# Designing a nanobody against Immunity protein 35

The target is Immunity protein 35 from Gammaproteobacteria, possibly a single domain of it. The binding site is made largely of loops, with contributions from helices and strand residues.

Target sequence: MIARHEAKEFVETEIANYPKPESDRYIILDEETIEKEWGWVFFYTSEKWHQTQELKYAVAGNAPLIVERSTGNIVVTGTAEPVENYIKEYECSQSKNA

Starting nanobody (VHH): QVQLVESGGGLVQAGGSLRLSCAASGFIDGPIMDGWYRQAPGKQRELVAAIDDDGNTDYADFVKGRFTISRGNAKNTVYLQMNSLSVEDTAVYYCATIKFEYGNYYAEDYWGQGTQVTVSS

Folding the sequences together gives this model.
């Protein structure tokens, strides 16, 4: 079992390896993190997009990251539909494995 | 479901021009941004130009006034006018539509298949 701050550190390490926009970095939106019994859903975005809202910094493909409480494993969601659908898919997959 | 189809790519000599088109099918409710991205071999996909619902535009710094993004009258087509092309502009060009959710925390994104632009010296 891991703590939320450990889970956040795992996500920070993961997104630091993602290709970065020119002169930018990815940040986690702490206040938007969803907590569940099985773990967390972390949202991240471009720092420049968040600070400026200028179109040239608008981010795409920033799929939220699930972190499993028991293992610390990261599960990447998607950006092709509302985030709730990805969360439901994850939850359904966990009950089939239970 | 939204589908995006690019056209207008091809081979052009340095200093030349091309006009890319992106036709969208389907409907996206809510605030969107249409954009052109490009990816050269071995490089990351990068934003070239963007246009929002209000017609505001923005461009990557490397564009330096050479390219212009616009929408057609029916607003289901987005164009990229590319002038003064150089070898460094050689890439696959993708159009994308981004729908913003949750006060811009999360973006749904839809992509075309890409059109090749090759600039010869």

In the starting model, the binder's CDR1, CDR2 and nearby framework gather around target L55, K56 and A58. CDR3 spreads across target W49, F43 and A60 and along the target loop from G78 to P82. Numbering runs sequentially along each chain and follows no antibody scheme.

All structures and mutational effects here come from computational prediction, not from measurement. Each step mutates the binder and is compared with the parent sequence, the best design up to that point.

## CDR3 beside the target's E81 and P82

Step 1 makes E108L in CDR3, where the glutamate rests against target E81 and P82. The mutant is predicted to bind worse, and E108 stays. Leucine touches target T79 and E81 but leaves P82. Removing an acid beside another acid might seem helpful, yet the glutamate's fit or polarity apparently matters more.

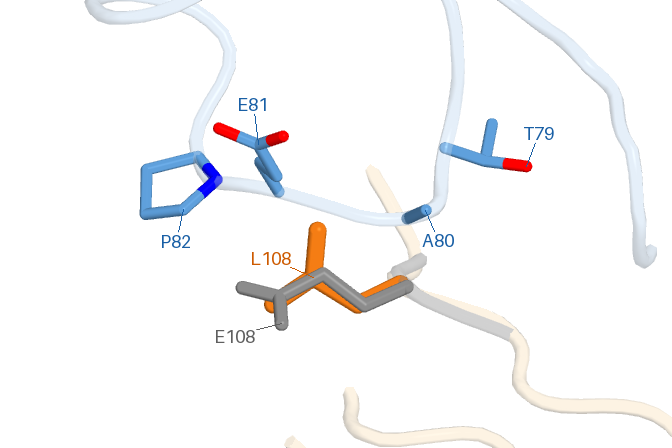
E108L is shown with the old side chain in gray, the new one in orange, and target T79, A80, E81 and P82 in blue. Each close-up shows one of several predicted models, with close polar atoms joined by dashes; the description keeps to bonds found in a majority of the models.

## CDR2 at the target's L55 and K56

Step 2, D58E, lengthens an aspartate that lies against target L55 and K56, hydrogen-bonds to their backbone, and sits near the like charge of target E54. The mutation is computed to be strongly unfavorable and is dropped. No reliable complex emerges. One possibility is that the longer acid spoils the hydrogen bonds while keeping the repulsion.

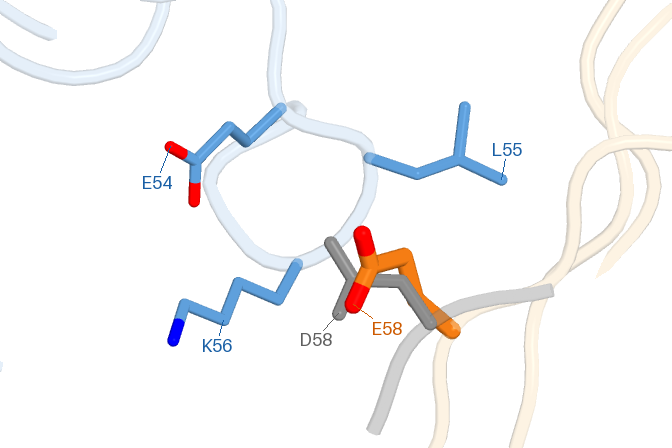
D58E is shown with target E54, L55 and K56.

Step 3, D52F, puts an aromatic ring in place of an aspartate touching target L55. Predicted binding is much worse, so D52 remains. The binder can no longer be placed with confidence. Although phenylalanine generally suits a leucine neighbor, there may be too little room for it here.

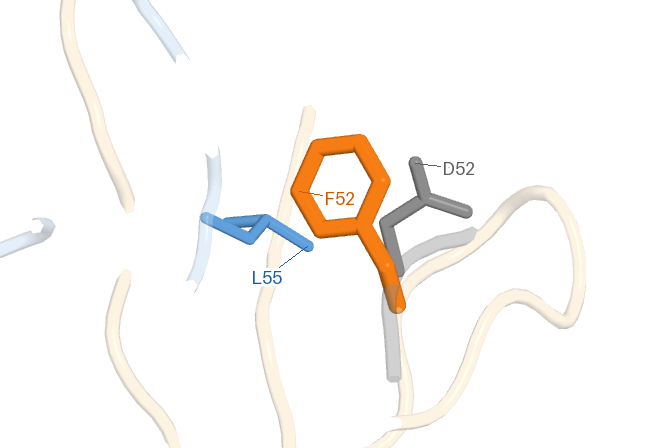
D52F appears beside target L55.

## CDR3 around the target's A60

Step 4 is I98L, at a CDR3 isoleucine in contact with target A60. This design is predicted to bind better and becomes the parent sequence. Leucine touches the same alanine. Since the two side chains are isomers, the gain probably reflects shape, with the branch now farther from the backbone.

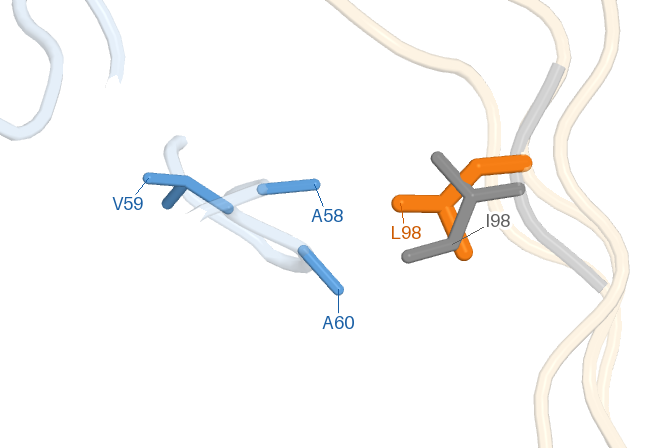
I98L is shown with target A58, V59 and A60.

Step 5, L98R, replaces that leucine on target A60 with a long, charged side chain. The change is computed to be highly unfavorable, and L98 is kept. The model finds no dependable binding arrangement, plausibly because an alanine methyl group offers nothing to offset a buried charge.

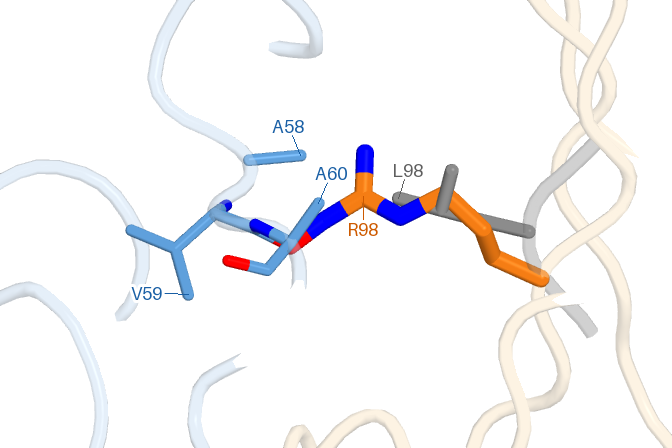
L98R is drawn with target A58, V59 and A60.

Step 6 makes D109G. The aspartate touches target A60 and hydrogen-bonds to target T79 and the backbone of target G61, while its own backbone pairs with that of T79. The mutant is predicted to bind far worse and is discarded. Its placement is uncertain, but losing the side-chain hydrogen bonds and loosening the loop are both likely costs.

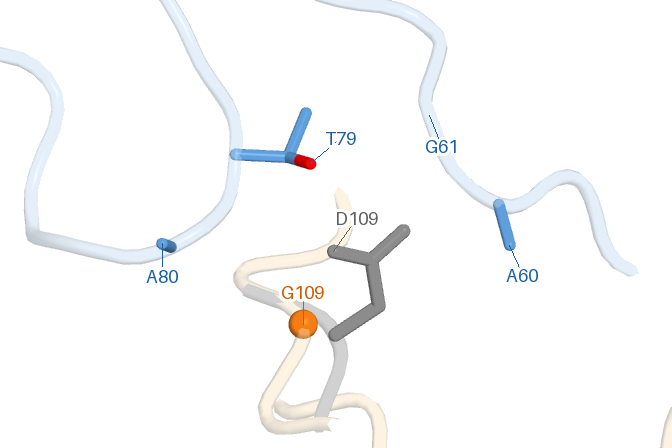
D109G is shown among target A60, G61, T79 and A80.

Step 7 combines L98F and Y102A. The leucine meets target A60, while the tyrosine lies against target F43 and V83 and hydrogen-bonds to target E84. Together the mutations are computed to be very unfavorable, and neither is retained. No trustworthy complex results. Crowding at position 98, loss of the ring at 102, or both could be responsible.

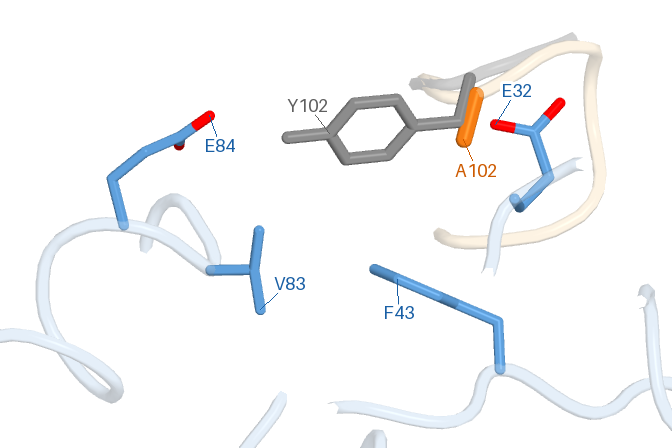
Y102A is shown with target E32, F43, V83 and E84.

## CDR2 margins and CDR3 hydrogen bonds

Step 8, T57N, changes a CDR2 threonine that only grazes target L55. Predicted binding is essentially unchanged, and the parent sequence stands. Asparagine makes equally faint contact, suggesting that this position contributes little.

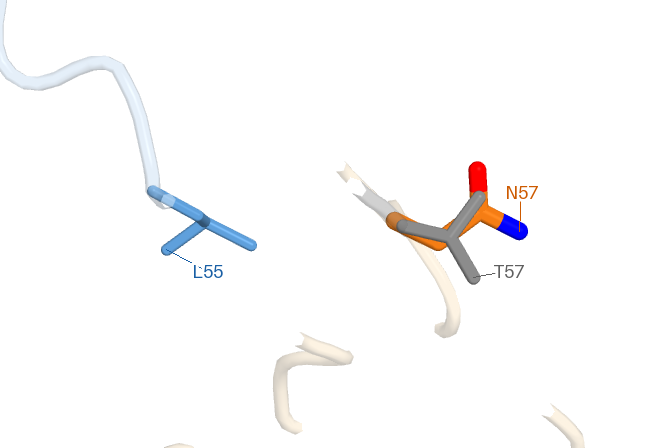
T57N appears beside target L55.

Step 9 pairs N104Q with D109L. Binder N104 rests on target W49, bonds to it through the backbone, and hydrogen-bonds to target Q53. Binder D109 engages target A60, G61 and T79. The pair is predicted to bind much worse and is set aside.

Glutamine keeps only the backbone bond to target W49. Leucine preserves the contact with target A60 and the backbone pairing with target T79, but loses the other hydrogen bonds. A salt bridge between binder D61 and target K56 also disappears. The result agrees with step 6 in suggesting a need for the aspartate, though N104Q may share the cost.

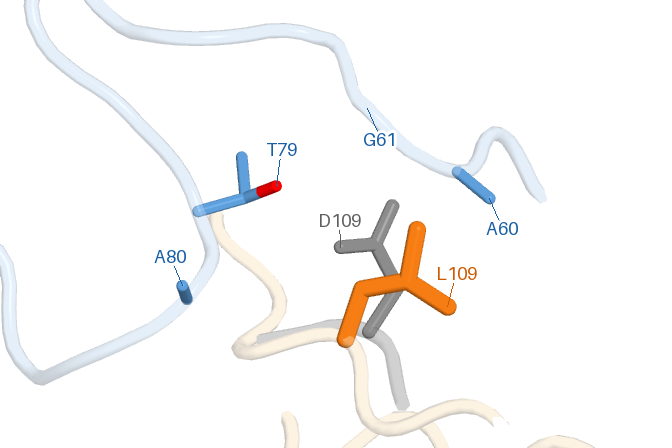
D109L is shown among target A60, G61, T79 and A80.

Step 10, D52N, gives the aspartate on target L55 a neutral replacement of similar shape. The computed effect is about neutral, and D52 stays. Asparagine keeps the contact. Read alongside D52F, this suggests that size matters more than charge here.

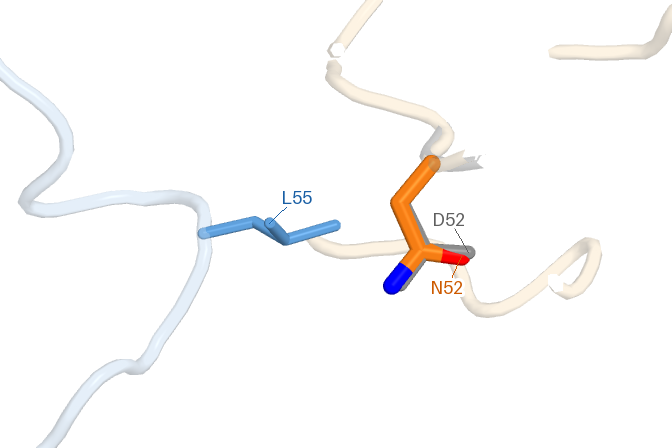
D52N is drawn next to target L55.

## CDR3 near the target's F43 and E32

Step 11 makes Y102N, changing the tyrosine that contacts target F43, V83 and E84. The mutant is predicted to bind worse, so the tyrosine is retained. Asparagine makes no consistent contact with the target, probably because it lacks the ring's reach and nonpolar surface.

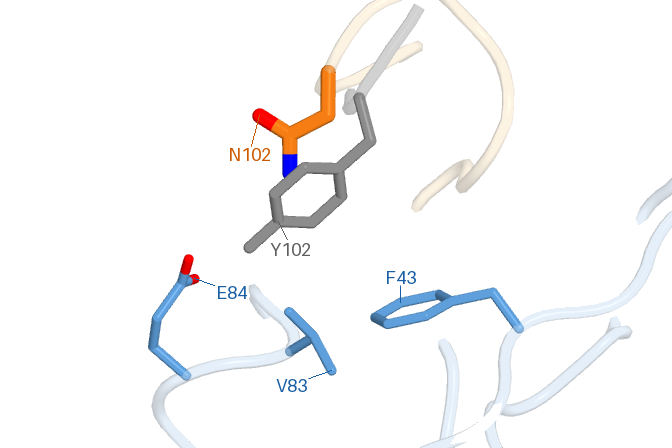
Y102N is shown with target F43, V83 and E84.

Step 12, Y105G, removes a ring lying against target L29, E32 and H50, at a residue whose backbone hydrogen-bonds to target N62. The mutation is computed to be favorable and enters the parent sequence.

Glycine keeps the backbone bond while its neighbors adjust. Binder Y102 reaches target E32, binder N104 moves its backbone bond from target W49 to T45, and binder D109 loses contact with target A60. Less bulk or greater backbone freedom may let the loop settle more comfortably. A side chain can touch several residues without being an asset.

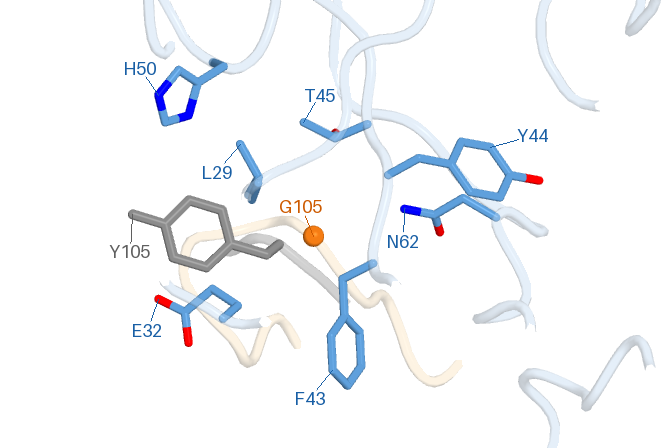
Y105G is shown with target residues including L29, E32, T45, H50 and N62.

## Across CDR2 and CDR3

Step 13 combines D58W and G103K. The aspartate contacts target L55 and K56 and bonds to their backbone near target E54, while the glycine just brushes target L29, E32 and H50. The double mutant is predicted to bind better, and both mutations are carried forward.

Tryptophan lies against target L55 and K56, without the hydrogen bonds or the like-charge pairing, and lysine rests on target E32. Binder Y102 shifts from target E32 to W49 and Q53, binder N104 meets target E32, and binder L47 and D61 lose their contacts with target K56. Unlike the glutamate of step 2, tryptophan offers a broad, uncharged surface, and lysine may suit its acidic neighbor. Either or both could explain the gain.

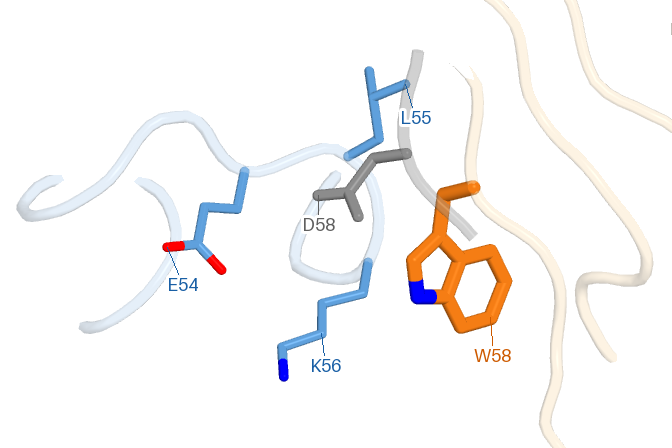
D58W is shown with target E54, L55 and K56.

Step 14 joins N56G with Y106F. The asparagine scarcely reaches target L55. The tyrosine nestles among target F43, P64, T79 and V83 and hydrogen-bonds to the backbone of target G78 and E81. This combination is computed to be strongly unfavorable and is dropped.

Glycine still skims target L55, but phenylalanine has no stable target contact. Binder Y102 also leaves target W49 and Q53, and binder N104 leaves target E32. The tyrosine hydroxyl may anchor the loop, although an effect of N56G cannot be excluded.

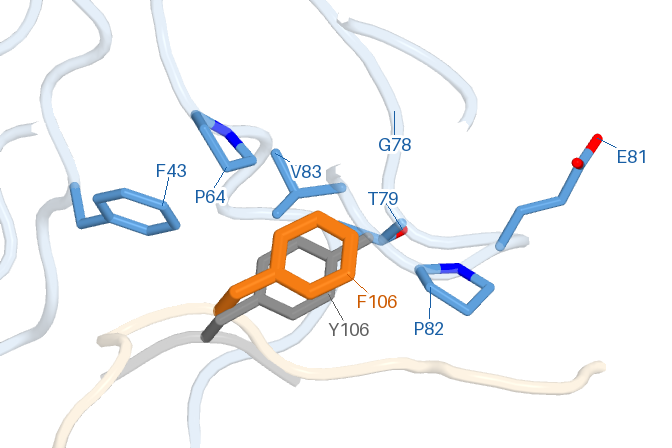
Y106F is shown among target F43, P64, G78, T79, E81, P82 and V83.

## CDR3 and the target's glutamates

Step 15, E108R, reverses the charge of the residue resting on target E81 and P82. Predicted binding is far worse, and E108 remains. Arginine spreads over target T79, A80, E81 and P82 without forming a salt bridge. These contacts do not explain the loss, but glutamate has now fared better than both a nonpolar and a positive replacement.

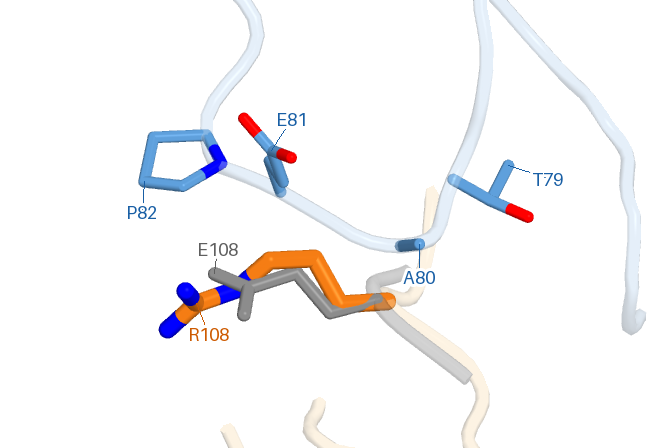
E108R is drawn with target T79, A80, E81 and P82.

Step 16, K103R, exchanges the lysine on target E32 for another positive residue. The mutant is predicted to bind much worse, so lysine is kept. Arginine gains salt bridges to target E31 and E32. However, binder Y102 moves from target W49 and Q53 to E32, F43 and V83, and binder N104 loses target E32. The rearrangement may cost more than the salt bridges return.

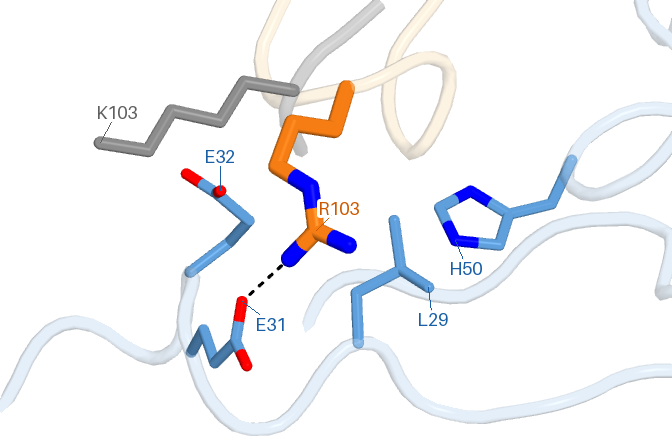
K103R is shown with target L29, E31, E32 and H50.

## The whole interface

The best design is the one from step 13, carrying D58W, I98L, G103K and Y105G. It is predicted to bind far better than the starting nanobody, and its interface is modelled with confidence.

Final sequence: QVQLVESGGGLVQAGGSLRLSCAASGFIDGPIMDGWYRQAPGKQRELVAAIDDDGNTWYADFVKGRFTISRGNAKNTVYLQMNSLSVEDTAVYYCATLKFEYKNGYAEDYWGQGTQVTVSS

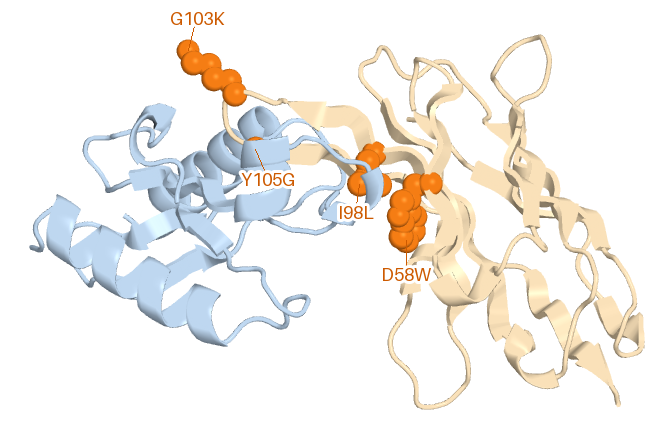
The final complex shows the target in pale blue and the binder in pale orange, with the changes D58W, I98L, G103K and Y105G as orange spheres.

The predictions favor a CDR3 held to the target's loops by binder Y106 and D109, which combine close packing with hydrogen bonds to the target backbone. The evidence for Y106 rests on its contacts and a double mutation. Around these residues, the preferred binder has leucine at 98 against target A60, tyrosine at 102, glutamate at 108 and glycine at 105. Tryptophan at 58, over target L55 and K56, and lysine at 103, beside target E32, are favored as a pair. Position 52 appears to need a compact side chain, either aspartate or asparagine.

The predictions argue against arginine at binder positions 98, 103 and 108, phenylalanine at 52, glutamate at 58, and removing the hydrogen-bonding groups of D109 or, probably, Y106. On this surface, a good modelled fit seems to count for more than extra contacts or simple charge matching.